# Editing a helical minibinder against a Xylariales RNase III domain

A single lysine stands among the leucines and valines of this binding site, a positive charge on an otherwise greasy stretch of helix. It belongs to the target, an RNase III domain-containing protein from Xylariales.

Target sequence: MIQNPISPPPELPMMDKATKLEAAQQAIGYRFNDPHLLWEALQASGSGVDSIDGRTVAEGNKQLALVGDKVLALHLALIGREQGERVEQINDRISARSRNARLQEICDGSGLTACIQNNPSQGGVVQPRTKTAAVEAVVAAAHCDGGMQAAETVMRNLGIV

Starting binder, 63 residues in two helices: EETAEELQSLVKAMESNQEFFLEAMEELKKNGGDDEEVREIMILFEEIQSRILEAMAKILRAQ

Predicted starting complex, target first:
Amino acid sequence: MIQNPISPPPELPMMDKATKLEAAQQAIGYRFNDPHLLWEALQASGSGVDSIDGRTVAEGNKQLALVGDKVLALHLALIGREQGERVEQINDRISARSRNARLQEICDGSGLTACIQNNPSQGGVVQPRTKTAAVEAVVAAAHCDGGMQAAETVMRNLGIV
Amino acid sequence: EETAEELQSLVKAMESNQEFFLEAMEELKKNGGDDEEVREIMILFEEIQSRILEAMAKILRAQ
């Protein structure tokens, strides 16, 4: 057994599924009733996981991310309305808070990046788009699991809102 | 395939609704609408979008 190799491997040790799920729930501040939803949200495109709980997962978390983008947009619009913002200000809020670079910073800063089941052909490098998709996907997964209130909890804990 | 198209259709509906309702509120304010009238439109927007999100959540869970 290698306990501290002279030349550490080029990749960090891989966390198993159970560890990734636990770390992800801590990172996003929400505990899932159905952890299969979270596991789907953590799948990068090309991860090699093609089925979860009997459901086909052909393109990783893409469908969840698509929905998550719209959950973000609605919630941010409602926050802007509550603060008395004009339409232009609301659009600016949505753009600023859901901007790819911002979501990528959140993914890294929360520790969620380490929980992503990445595409093995990418050598342990999580692409920026994969980070954006994972943040959007966990929001959608929370919405599926516990409704808009669960999604709001995740968005608040991640600092999106 | 059929599920993916259904999700895409609902996403497009949400995008169109957002564009429509935000523009409608802007037009109302330009034409002298008061804050209450704008708020009523925003409440309708929230209700419609929330129903579409619930429909999408059902699709995602049923796959």

All structures here are models, and computation, not experiment, decides whether an edit strengthens binding, weakens it or leaves it alone. Each trial is built on and compared with the parent, the best design so far. Edits always refer to the binder.

## 1. p.Gln63Asp

The binder's terminal Gln63 rests against target Arg55 and hydrogen-bonds to the target's own Gln63. Aspartate here is expected to hurt badly. It only grazes target Gly54 and Arg55, and the hydrogen bond is gone. The side chain is probably too short, and its charge may sit poorly near target Glu40.

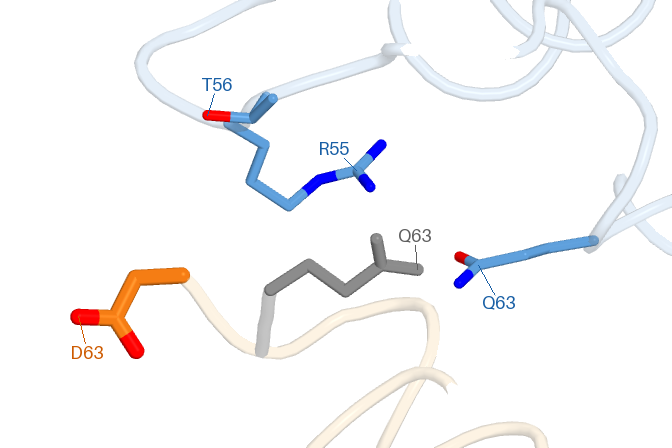
p.Gln63Asp near target Arg55, Thr56 and Gln63, with the old side chain gray, the new one orange and target residues blue. Only one of the repeated predictions is pictured each time, with dashes for its possible hydrogen bonds; a bond that most other predictions lack is treated as absent in the text.

## 2. p.Glu26Leu

Binder Glu26, in helix 1, lies against target Val87. The switch to leucine is expected to hurt. Leu26 touches target Val87 and Glu88, but binder Lys29 and Arg39 now approach target Arg86 and Arg81, respectively. Removing an acid may leave these like charges less well offset.

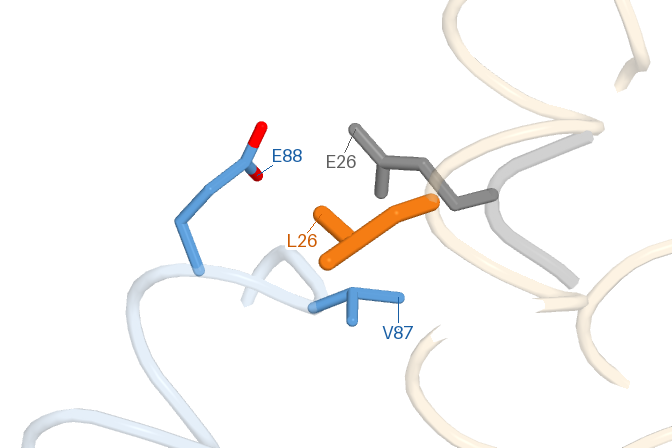
p.Glu26Leu beside target Val87 and Glu88.

## 3. p.Met25Gln, p.Met42Leu, p.Gln49Glu

Binder Met25 has no steady contact. In helix 2, Met42 packs against target Leu78 and Arg81, and Gln49 against target Leu74. Together the edits are expected to hurt severely, and the model finds no reliable placement for the binder. Burying a charge beside Leu74 could be costly, but no edit can be singled out.

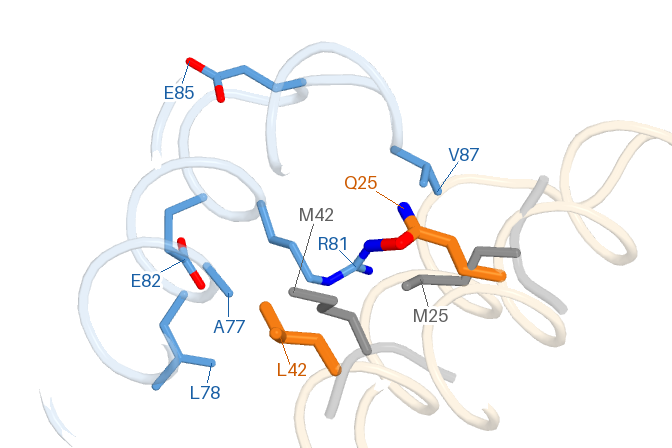
p.Met42Leu and p.Met25Gln with target Ala77, Leu78, Arg81, Glu82, Glu85 and Val87.

## 4. p.Gln63Arg

In the parent, binder Gln63 contacts target Arg55 and hydrogen-bonds to target Gln63. Arginine is expected to help greatly, and this design becomes the parent. Arg63 keeps the hydrogen bond and adds a salt bridge to target Glu40, which apparently outweighs having the positive Arg55 nearby. Length and positive charge would explain why arginine suits a position where aspartate does not.

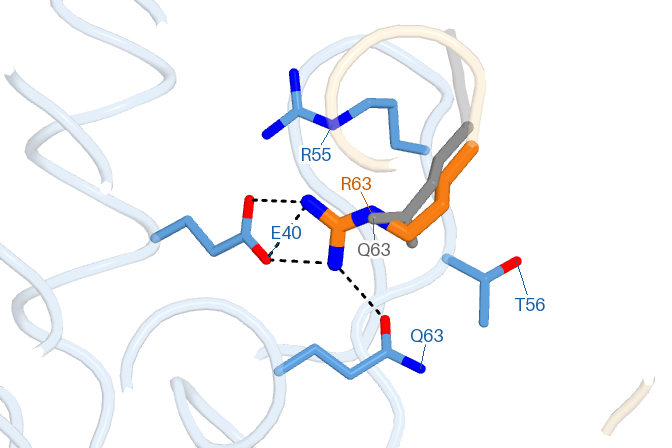
p.Gln63Arg among target Glu40, Arg55, Thr56 and Gln63.

## 5. p.Phe21Tyr

Binder Phe21, in helix 1, makes no lasting contact with the target. Adding a hydroxyl to its ring is expected to hurt. Tyr21 makes no lasting contact either, so the interface offers no explanation.

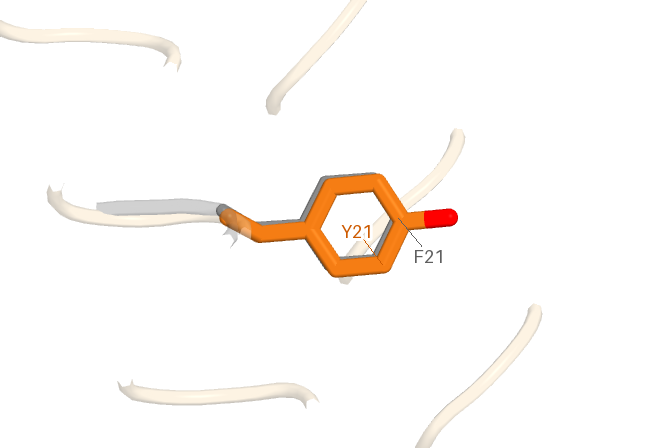
p.Phe21Tyr, with no target residue close enough to draw.

## 6. p.Thr3His, p.Glu23Phe, p.Glu26Val

Binder Thr3 brushes target Gln63, and Glu23 brushes target Val87. In this parent, Glu26 packs against target Arg86 and Val87 and hydrogen-bonds to the Val87 backbone. The combination is expected to hurt.

His3 remains marginal, Phe23 has no steady partner, and Val26 keeps only the Val87 packing. Binder Phe45 also loses target Leu74. Removing two acids near the Arg86 loop may be responsible, in line with trial 2, though the edits are not separated.

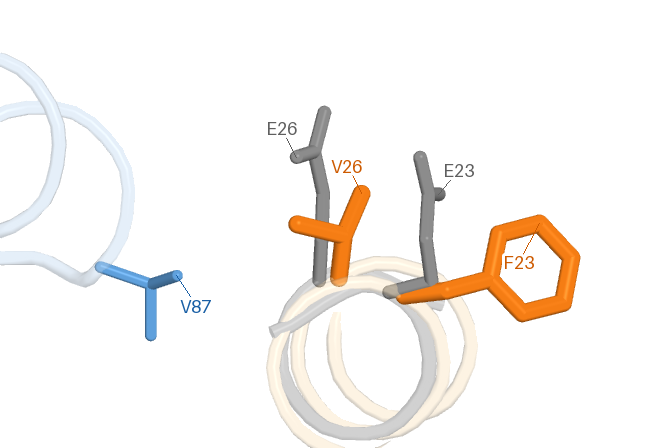
p.Glu26Val and p.Glu23Phe near target Val87, with the old binder laid onto the new pose.

## 7. p.Glu46Trp, p.Leu53Gln, p.Glu54Asn

Along helix 2, binder Glu46 meets target Leu78, Leu53 sits on target Lys70 and Val71, and Glu54 skims target His143. This set is expected to hurt a great deal. No trustworthy pose emerges. A polar amide at 53 seems ill suited to the hydrophobic center of the site, although the bulky tryptophan could also be at fault.

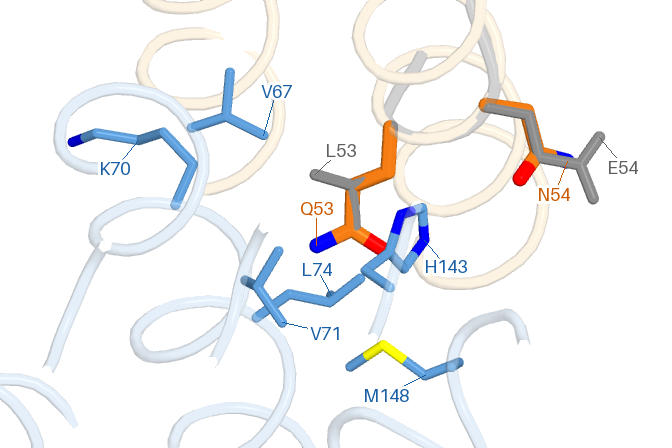
p.Leu53Gln and p.Glu54Asn near target Val67, Lys70, Val71, Leu74, His143 and Met148, with the variant laid onto the earlier design's pose.

## 8. p.Leu7Pro, p.Val11Ala, p.Glu26Arg

Binder Leu7 packs against target Gln63, Val11 against target Leu66 and Lys70, and Glu26 against target Arg86 and Val87. Changing all three is expected to hurt.

Pro7 makes only glancing contact, while Ala11 retains both partners. Arg26 gives up the backbone hydrogen bond to Val87 for a salt bridge with target Glu88, and binder Glu15 gains one with target Arg97. Proline tends to disrupt helices, which may help explain why the new bridges are not enough.

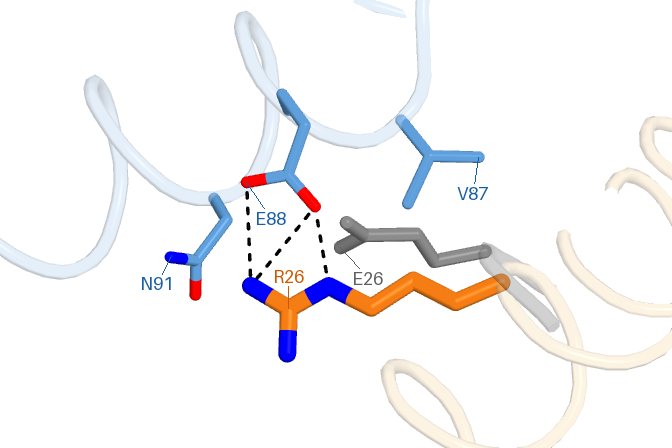
p.Glu26Arg near target Val87, Glu88 and Asn91, with the old binder laid onto the new pose.

## 9. p.Leu60Phe

Near the end of helix 2, binder Leu60 nestles against target Gln63, Val67 and Cys144. Phenylalanine is expected to hurt substantially. The ring keeps those partners and adds target Leu64, but binder Leu53 slips off target Lys70 and touches His143. The larger side chain may wedge the helix out of its preferred position.

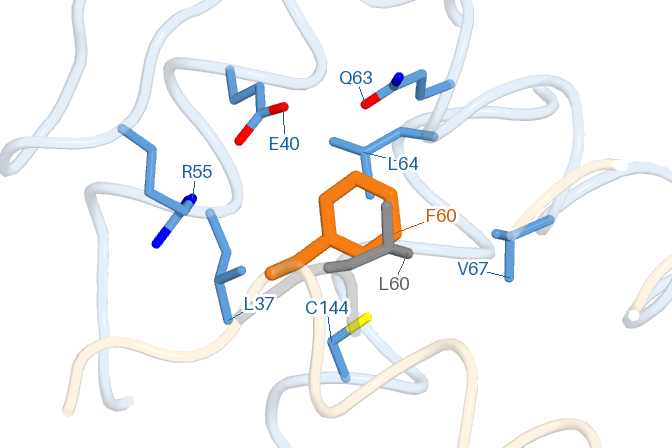
p.Leu60Phe among target Leu37, Glu40, Arg55, Gln63, Leu64, Val67 and Cys144.

## 10. p.Arg39Gln

Binder Arg39, early in helix 2, has no consistent partner on the target. Glutamine is expected to make little difference, and the parent stays. Gln39 also stays clear of the target, which probably explains the tolerance.

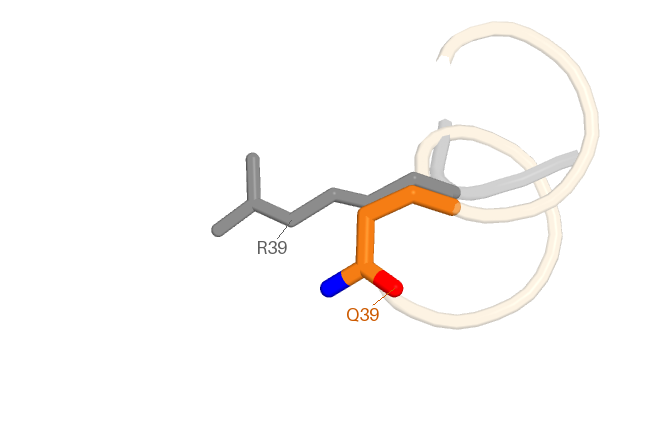
p.Arg39Gln, with no target residue near enough to show.

## 11. p.Met14Phe, p.Lys29Glu, p.Val38Phe

Binder Met14 leans on target Lys70, Lys29 sits near the like charge of target Arg81, and Val38 just reaches that same arginine. These edits are expected to help, and all three pass into the new parent.

Phe14 still leans on Lys70, and Phe38 has no steady contact. Glu29 packs against target Arg86 and Val87, forming a salt bridge with the first and a hydrogen bond to the backbone of the second. Binder Leu53 also gains target Leu74. Trading repulsion for attraction at 29 is a plausible cause, but that edit is not tested alone.

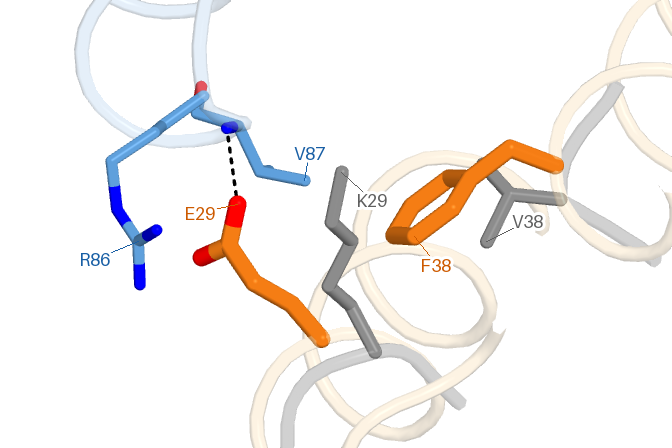
p.Lys29Glu and p.Val38Phe with target Arg86 and Val87, the old binder laid onto the new pose.

## 12. p.Leu60Ile

Binder Leu60 now contacts target Val67 and Cys144. Isoleucine is expected to leave binding about the same and is not carried forward. It holds both contacts and adds target Leu64. Matching leucine in size and hydrophobicity, it presumably fits where phenylalanine crowds.

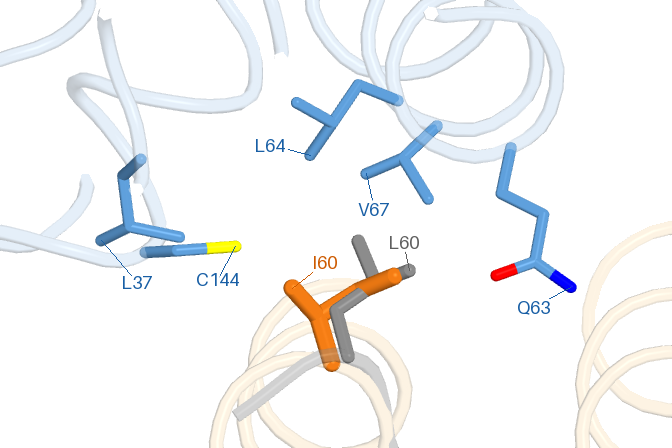
p.Leu60Ile among target Leu37, Gln63, Leu64, Val67 and Cys144.

## 13. p.Glu26Ser, p.Glu46Leu, p.Leu53Lys

Binder Glu26 is now only in light contact with target Val87. Glu46 packs against target Leu78 and forms a salt bridge with Arg81, while Leu53 covers target Lys70, Val71 and Leu74. The trio is expected to hurt sharply, and the binder's position becomes uncertain. Leucine cannot keep the salt bridge, and Lys53 would bring a positive charge to a greasy patch beside Lys70. Either could account for the loss.

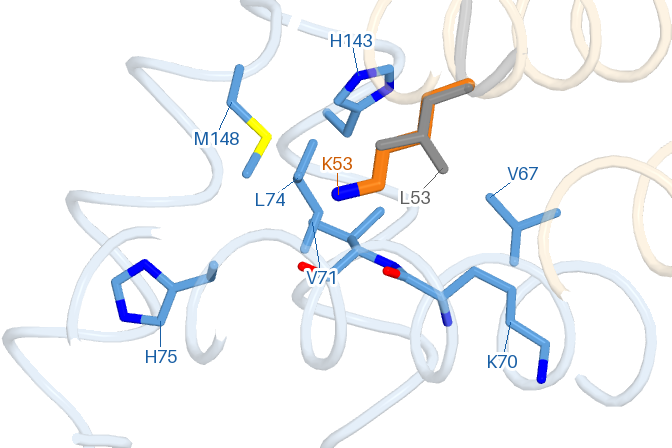
p.Leu53Lys near target Val67, Lys70, Val71, Leu74, His75, His143 and Met148, with the variant laid onto the earlier design's pose.

## 14. p.Asp35Glu, p.Ile41Ala, p.Leu44Arg

Binder Asp35, Ile41 and Leu44 lie in helix 2 without stable target contacts. The expected effect of replacing them is neutral, so the parent is kept. None of the new side chains engages the target. Binder Leu22 picks up target Asn91, and Met42 picks up target Ala77 and Leu78, with no evident benefit.

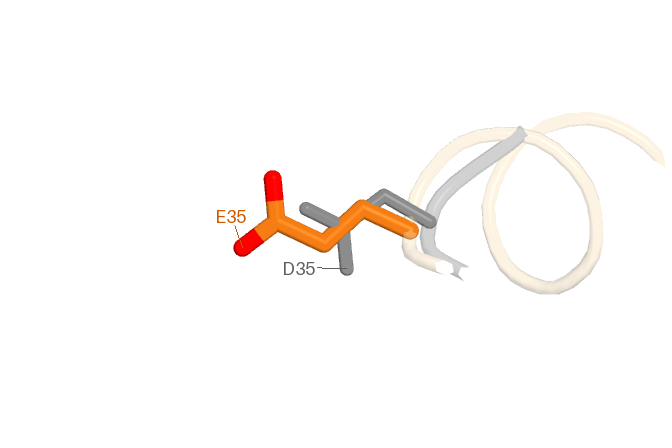
p.Asp35Glu, with no target residue within drawing range.

## 15. p.Leu60His

The parent's Leu60 packs against target Val67 and Cys144. Histidine in its place is expected to hurt. His60 hydrogen-bonds to target Glu40 and Arg55 and touches Leu64 and Cys144, but leaves Val67. The polar bonds seem a poor exchange for aliphatic packing, and this ring, like phenylalanine's, may be the wrong shape.

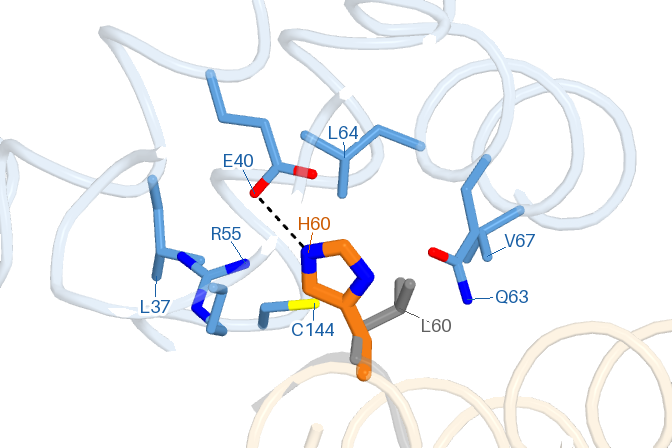
p.Leu60His among target Leu37, Glu40, Arg55, Gln63, Leu64, Val67 and Cys144.

## 16. p.Glu15Trp, p.Leu53Val, p.Glu54Tyr

Binder Glu15 forms a salt bridge with target Lys70, Leu53 spans target Lys70, Val71 and Leu74, and Glu54 grazes target His143. These edits are expected to hurt heavily.

Trp15 touches Lys70 but cannot pair with its charge. Val53 loses all three of leucine's partners and meets His143 instead, while Tyr54 remains peripheral. The missing bridge and the shorter side chain at 53 are both likely contributors.

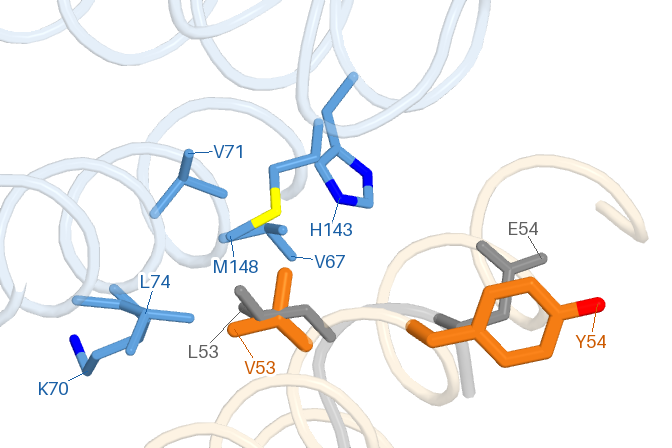
p.Leu53Val and p.Glu54Tyr near target Val67, Lys70, Val71, Leu74, His143 and Met148.

## The best design

The best design comes from trial 11 and carries p.Met14Phe, p.Lys29Glu, p.Val38Phe and p.Gln63Arg. Its interface is modelled with confidence, and it is predicted to bind far better than the start.

Final sequence: EETAEELQSLVKAFESNQEFFLEAMEELEKNGGDDEEFREIMILFEEIQSRILEAMAKILRAR

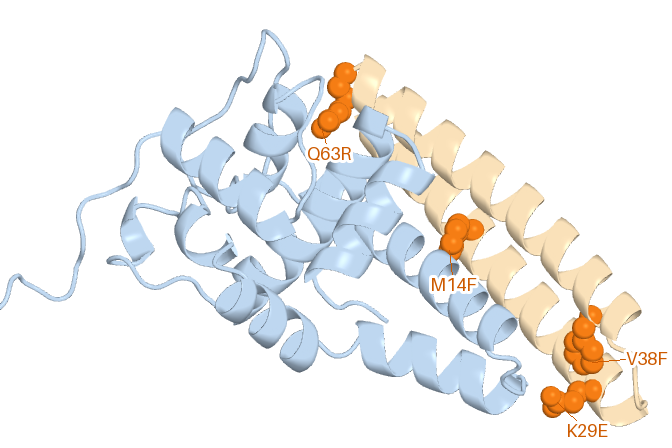
The whole final complex, with the target pale blue, the binder pale orange and the side chains that differ from the start as orange spheres.

## What this target wants

The predictions favor a hydrophobic center along binder helix 2, with Phe45, Leu53, Met56, Ala57 and Leu60 covering target Val67, Val71, Leu74, Ala77 and Cys144. Position 60 suits leucine or isoleucine. Position 53 is best left as leucine: every design that changes it is expected to bind far worse, though each carries other edits too. On helix 1, Leu7, Val11 and Phe14 add packing against target Gln63, Leu66 and Lys70.

Around this center, the models favor complementary charges. The clearest case is a long, positive side chain at binder position 63 reaching target Glu40. Binder Glu15, Glu29 and Glu46 pair with target Lys70, Arg86 and Arg81, respectively, although none is tested in isolation.

The predictions argue against aspartate at binder position 63, rings at 60, tyrosine at 21, removing the acid at 26 and, less certainly, polar or shorter side chains at 53. Positions 35, 39, 41 and 44 tolerate the edits tried, with no predicted gain.